Sequence changes in a minibinder directed at an Lrp/AsnC family regulator

The starting design was a 71-residue minibinder modelled against an Lrp/AsnC family transcriptional regulator from an uncultured Tateyamaria species. Its first strand paired with a target strand, extending the sheet, while its helix lay against a neighbouring target helix.

Target sequence: MLDDVDRRILRHWQSDPSLAPTELAERARVSAGQLARRQAKMRAAGLVHGVQAMIDWAALGYAVEVSLRVTLDKTQGSAFDEFIDAARDVPEVIEIQTFLGRVDVRLSVIARDMAHYQHLYRSRILTLPHISDIEALMHVARIKSDEALPL

Starting binder: SRLIRFRQRIELYVYIRNKDNKLERYTFSYDFEFYYDSDDDDGADEEFDKELNKAFDAAEKAADAFLEKLN

Computed backbone of the complex, before any changes:
């Protein structure tokens, strides 16, 4: 069961999943050790689906990052769960954010290049269930600017 | 079947190392939107590819023109 400290951690973590562990611990008013132990328990209990590593995706050859804000058609009570389950099956979806009491889901998606994103979009994103609206923000690193990346 | 609105913004980042050996980031943004039918597999794919390529080409051209002026 979640206690008050767990809820405080989740509140800050949900609102800004990119917070460094020390920043999250500070905002939640817990020690770094408490944070790590409580996060581990939440993951083990299935309350948090996955751990998002702090990875420089561009250094691993993923030049395209897309933030998708998805509005769902929630006329079916199962729409949210079905969408989330389908999105978790897409490997390039590296983060899923939800807001309490909101219909909106944000997905963080990576792709190697534009062609990969076009294929991914056609085969995996447009086919996600219960979508009523999509807003996408794509960040593309200029290949010439980062061409010094090692092969 | 229903029409779904898709809106896309592309932000192309150009990183340039200045004379002080610090990275400066420049941003070139373009937008598009279209509607697709959830039951129409081919139509949505074609429209997405067309609009994405157009927007990305515009961003690349703006970035290239900017870089040429720096030389």

All structures were computed, and each mutation's effect was inferred from the predicted interface rather than measured. Each step modified the best design so far, termed the parent sequence. Mutated residues belong to the binder, and their contact partners to the target.

1. N53K+D64Y altered two helix residues: Asn53, which hydrogen-bonded to target Gln118, and Asp64, which formed a salt bridge with Arg142. The pair was predicted to diminish binding. The variant could not be placed reliably, and the loss of either polar contact may have been responsible.

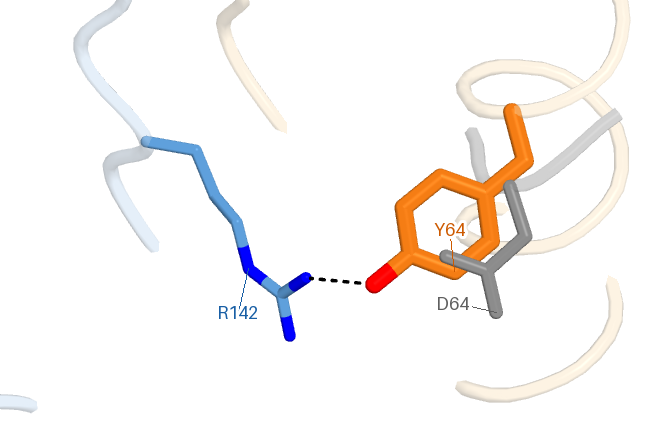
D64Y near target Arg142, with the old side chain gray, the new one orange and target residues blue. These views use one predicted model apiece and draw its polar contacts as dashes; a bond that most other predictions lack is treated as absent in the text.

2. D64N alone replaced the acidic partner of target Arg142 with an amide. This variant was expected to be a weaker binder. Its placement was again uncertain, but since asparagine keeps roughly the shape of aspartate, the negative charge probably mattered.

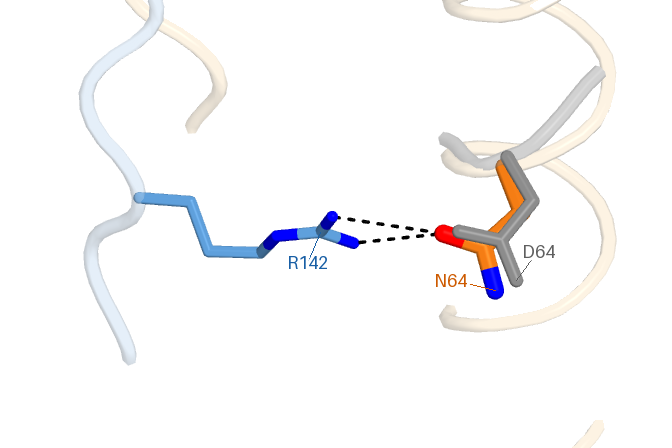
D64N beside target Arg142.

3. Q8Y changed a first-strand glutamine that hydrogen-bonded to target Tyr117 and the Ala136 backbone. The mutation was predicted to boost binding and entered the parent sequence. Tyr8 kept a hydrogen bond to Tyr117 and rested against Tyr117, Ala136 and Met138. Its ring probably filled this largely hydrophobic site better while still offering a polar tip.

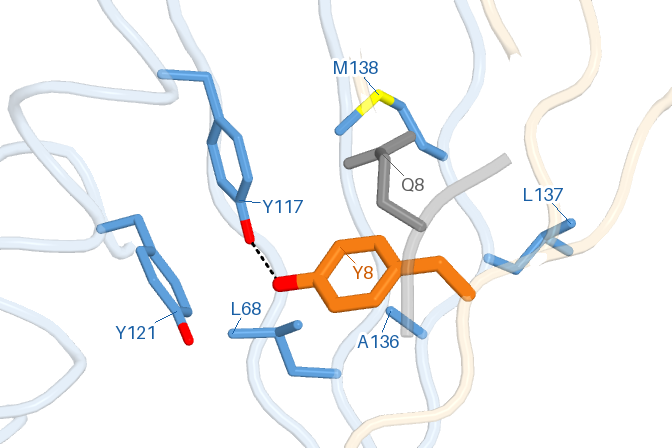
Q8Y among target Tyr117, Tyr121, Ala136 and Met138.

4. F6V+I16V shortened two residues of the same strand. Phe6 had lain against target Tyr121, Leu126 and Ile134, whereas Ile16 only grazed Lys144 and Glu147. Together they were predicted to be advantageous, and both were retained. Val6 just brushed Tyr121 and Ile134, and Val16 had no persistent partner. Valine favors strands, but the contacts did not explain the gain or show which mutation supplied it.

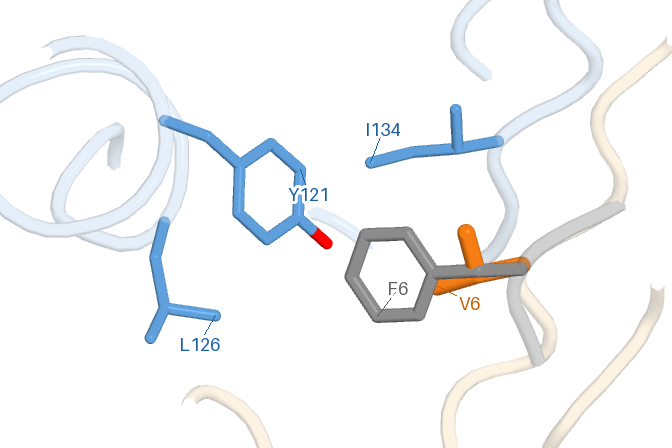
F6V with target Tyr121, Leu126 and Ile134.

5. R7I replaced a strand arginine that lay against target Glu135 and made backbone hydrogen bonds with Ile134 and Ala136. A large loss of binding was predicted, and no dependable pose emerged. Isoleucine can make the same backbone bonds, so a long, positive side chain probably suited the acidic surroundings better.

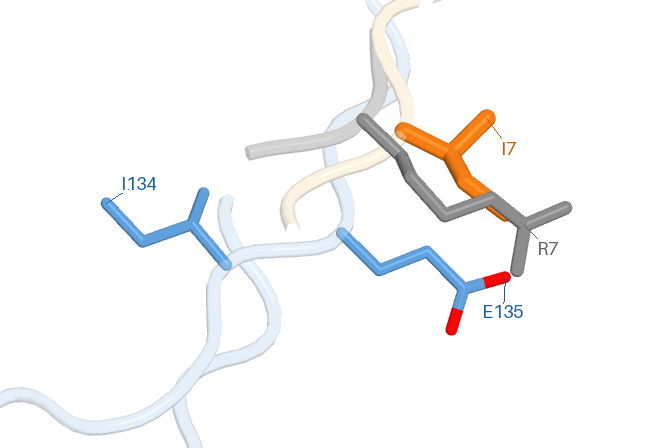
R7I, laid onto the earlier design's pose, near target Ile134 and Glu135.

6. Y13Q+L52Y combined strand and helix mutations. Tyr13 had rested on and hydrogen-bonded to target His139, while Leu52 nestled among Met114, Gln118 and Met138. The combination was predicted to be damaging. Gln13 preserved the earlier contacts, and Tyr52 added Tyr117 and a hydrogen bond to the Met114 backbone. However, binder Tyr8 lost contact with Met138, perhaps crowded by the new ring.

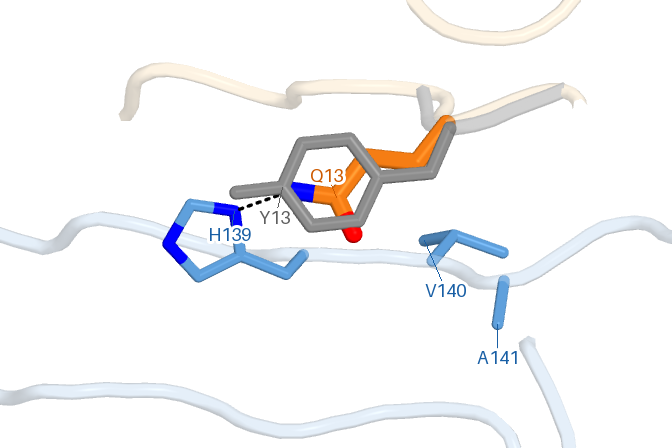
Y13Q alongside target His139, Val140 and Ala141.

7. F48V removed a helix phenylalanine that bridged target Tyr117, Gln118 and Tyr121. A weaker binder was expected. Val48 reached only Tyr121, suggesting that it was too short to cover this aromatic face of the target helix.

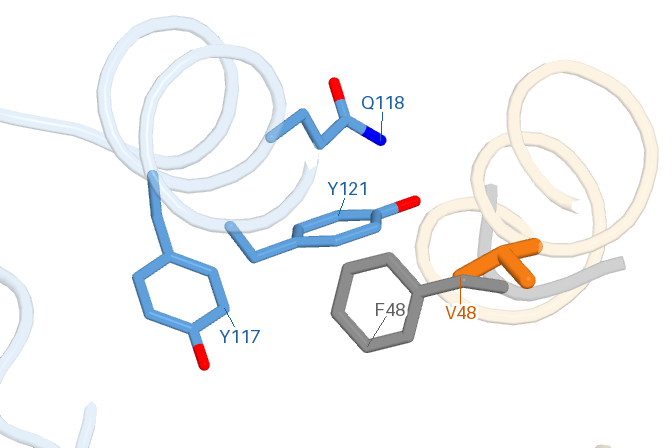
F48V facing target Tyr117, Gln118 and Tyr121.

8. L52H put a polar ring in place of the leucine touching target Met114, Gln118 and Met138. Binding was predicted to diminish sharply. His52 gained a hydrogen bond to Gln118 but no longer reached Met138. A methionine-lined pocket probably accommodated an aliphatic side chain more readily.

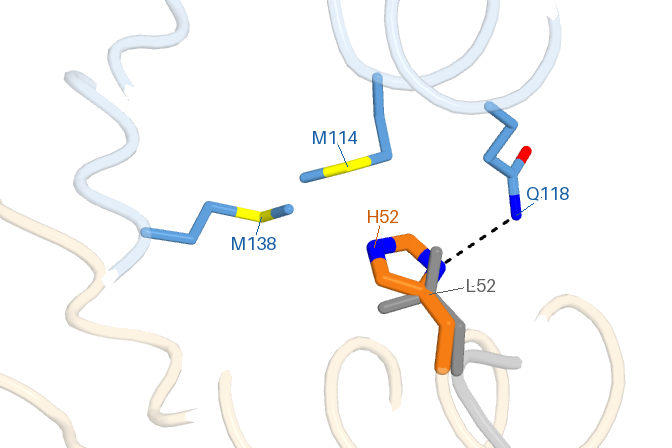
L52H among target Met114, Gln118 and Met138.

9. L23Q+F48N introduced amides at Leu23, a second-strand residue touching target Pro150, and at Phe48, which covered Tyr117, Gln118 and Tyr121. The result was expected to be a weaker binder. Neither new residue held a stable contact. Lost hydrophobic packing was the likely cause, although the two contributions could not be separated.

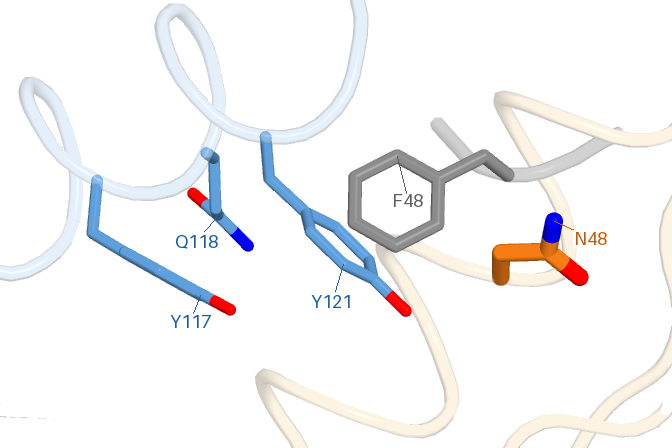
F48N opposite target Tyr117, Gln118 and Tyr121.

10. L23E+F34W changed two second-strand residues: Leu23, against target Pro150, and Phe34, which scarcely reached Tyr121. These mutations were predicted to diminish binding. Glu23 lost the proline contact, and Trp34 remained marginal. Binder Phe48 also parted from target Tyr117, so either a lost contact or disturbed packing could have been responsible.

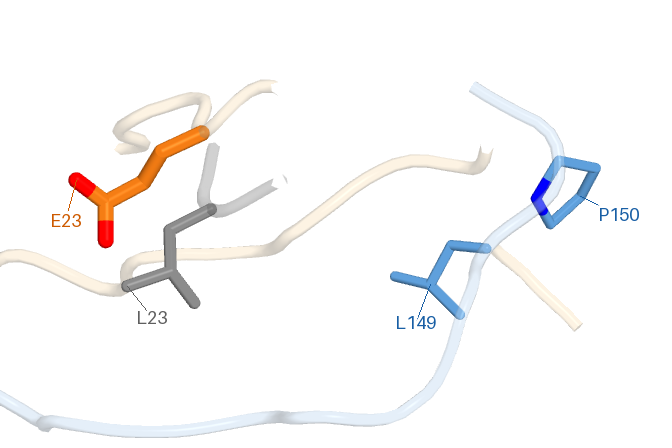
L23E near target Leu149 and Pro150.

11. L52Y, this time alone, enlarged the leucine seated among target Met114, Gln118 and Met138. It was predicted to be severely damaging, and the variant had no reliable placement. As with histidine, a rigid ring bearing a polar group appeared to fit poorly, which made L52Y a plausible cause of the decline in step 6.

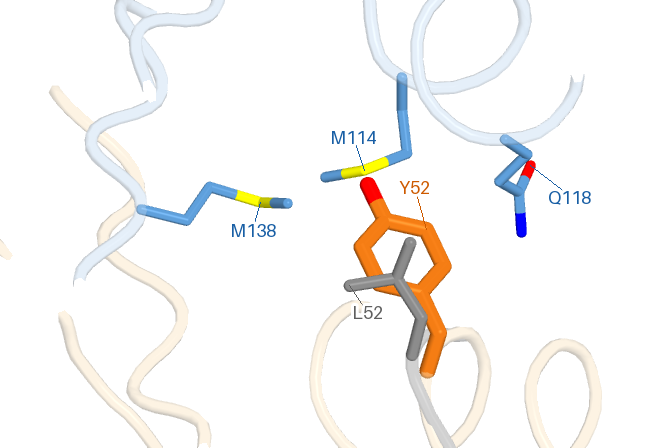
L52Y, laid onto the earlier design's pose, with target Met114, Gln118 and Met138.

12. Y8L+E11T altered the middle of the pairing strand. Tyr8 had engaged target Tyr117, Ala136 and Met138, while Glu11 lay along Leu137 and hydrogen-bonded to His139. A much weaker binder was expected, and its pose was unresolved. Leucine lacks a hydroxyl for Tyr117, and threonine may be too short for His139, but neither effect was isolated.

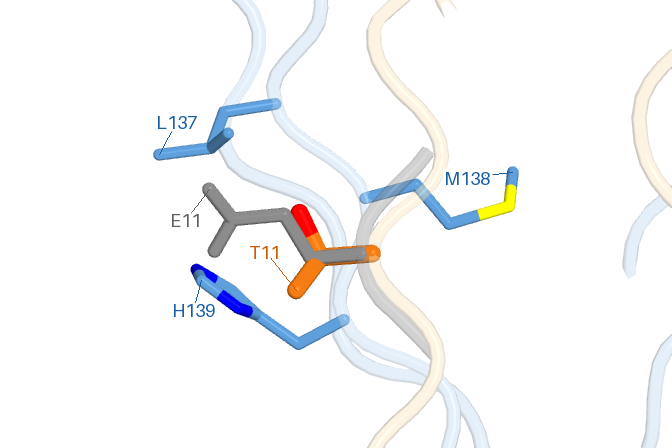
E11T beside target Leu137, Met138 and His139.

13. I4V trimmed a strand residue resting against target Ile131 and Ser132. The mutation was predicted to be advantageous and joined the parent sequence. Val4 kept both partners. Elsewhere, binder Asp49 gained a hydrogen bond to target Gln118, and binder Arg5 was no longer close to the like-charged target Arg102, so a subtle repositioning may have helped.

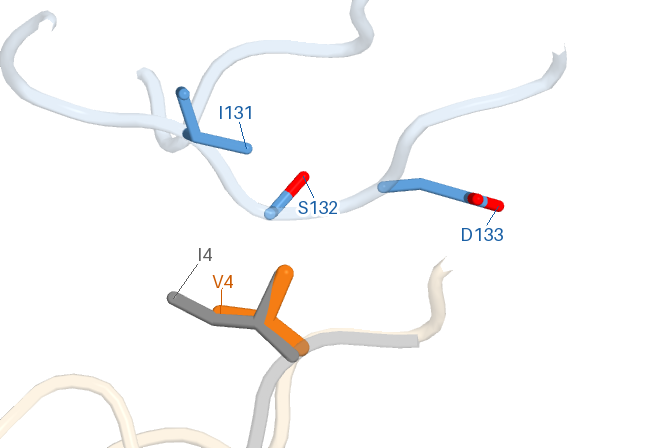
I4V near target Ile131, Ser132 and Asp133, with the old binder laid onto the new pose.

14. F48V was repeated in the updated parent, where Phe48 still spanned target Tyr117, Gln118 and Tyr121. Here it was predicted to diminish binding greatly. Valine again touched only Tyr121, and binder Asp49 and Ala44 lost their respective contacts with target Gln118 and Leu126. The phenyl ring thus seemed to help seat the surrounding helix.

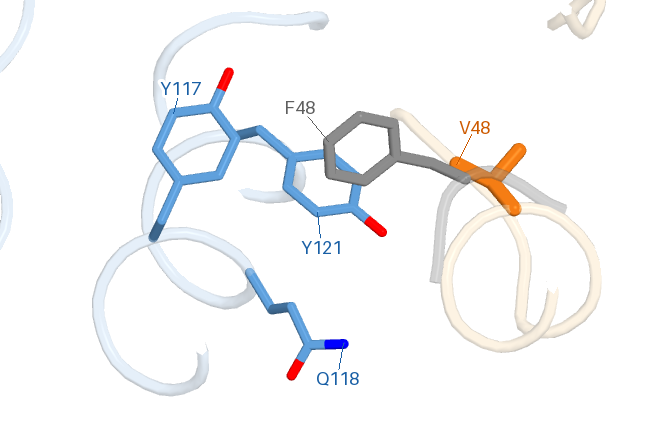
F48V in the updated parent, with target Tyr117, Gln118 and Tyr121.

15. V4S+F48D placed polar residues at Val4, beside target Ile131 and Ser132, and at Phe48, over Tyr117, Gln118 and Tyr121. The variant was expected to be a far weaker binder. Ser4 traded its packing for a hydrogen bond to the Ile131 backbone, and Asp48 found no lasting partner. Given the F48V results, losing the ring probably accounted for some of the decline.

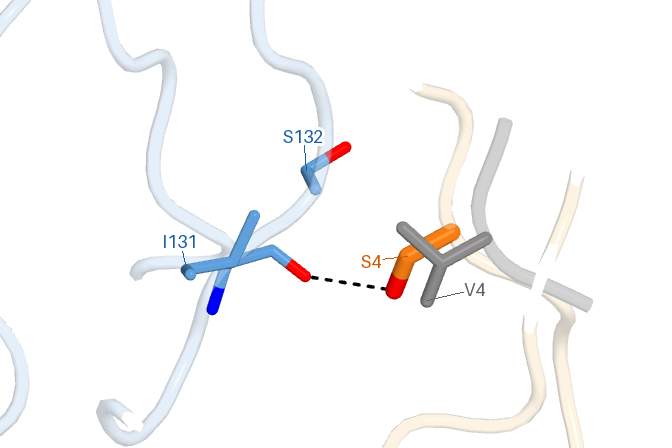
V4S near target Ile131 and Ser132, with the old binder laid onto the new pose.

16. Y13I+F56Y changed the strand tyrosine bonded to target His139 and a helix phenylalanine lying against Met114 and Val140. The pair was predicted to boost binding and was carried forward. Ile13 gave up the His139 hydrogen bond but retained its packing and backbone pairing, while Tyr56 kept the same partners. Isoleucine's preference for strands may have helped, though the contacts identified neither the cause nor the responsible mutation.

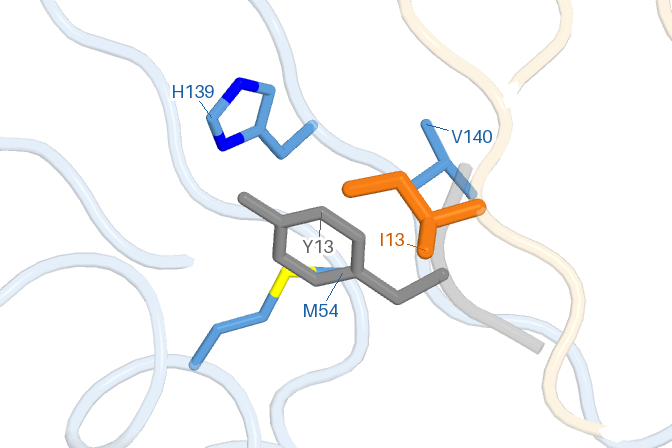
Y13I with target Met54, His139 and Val140.

17. V4K+Y15W modified both ends of the pairing strand. Val4 had touched target Ile131 and Ser132, while Tyr15 lay against Met54 and Leu149 and made backbone hydrogen bonds with Arg142 and Lys144. The combination was predicted to be highly damaging. Lys4 kept its partners and added a hydrogen bond to the Ile131 backbone, whereas Trp15 held no consistent contact. The bulkier ring may have loosened this end of the strand, although lysine could also have contributed.

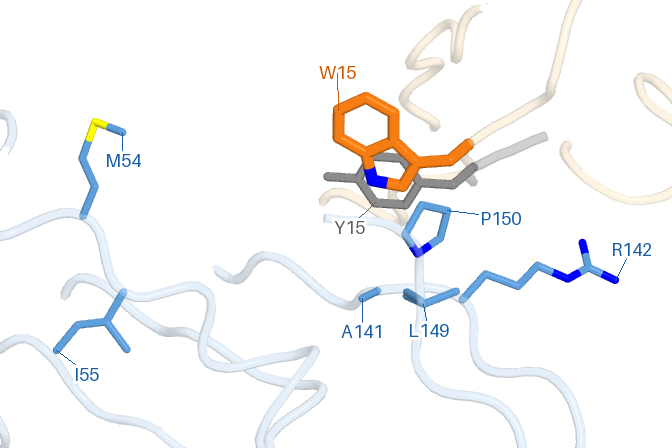
Y15W among target Met54, Ile55, Arg142, Leu149 and Pro150.

The best design came from step 16 and carried I4V+F6V+Q8Y+Y13I+I16V+F56Y. Its interface was modelled with confidence, and it was expected to be a much stronger binder than the starting design.

Final binder: SRLVRVRYRIELIVYVRNKDNKLERYTFSYDFEFYYDSDDDDGADEEFDKELNKAYDAAEKAADAFLEKLN

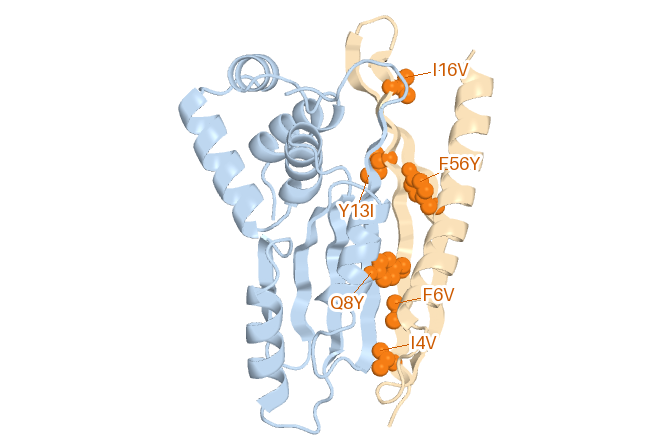
The final complex, with the target pale blue, the binder pale orange and side chains that differ from the start as orange spheres.

Overall, the predictions favored a binder strand paired backbone to backbone with the target from Ile134 to Lys144. Along it, they preferred valine at binder position 4, arginine at 7 near target Glu135, and tyrosine at 8 against Tyr117 and Met138. Val6, Ile13, Val16 and the helix residue Tyr56 were favored as parts of paired mutations, while the case for keeping Glu11, Tyr15 and Leu23 likewise rested on combined changes.

On the binder helix, the predictions favored phenylalanine at 48 across target Tyr117, Gln118 and Tyr121, leucine at 52 between Met114 and Met138, and a negative charge at 64 opposite Arg142. They argued against small or polar residues at 48, polar rings at 52, and removing the charge at 7 or 64. A new hydrogen bond was not predicted to make up for lost hydrophobic packing.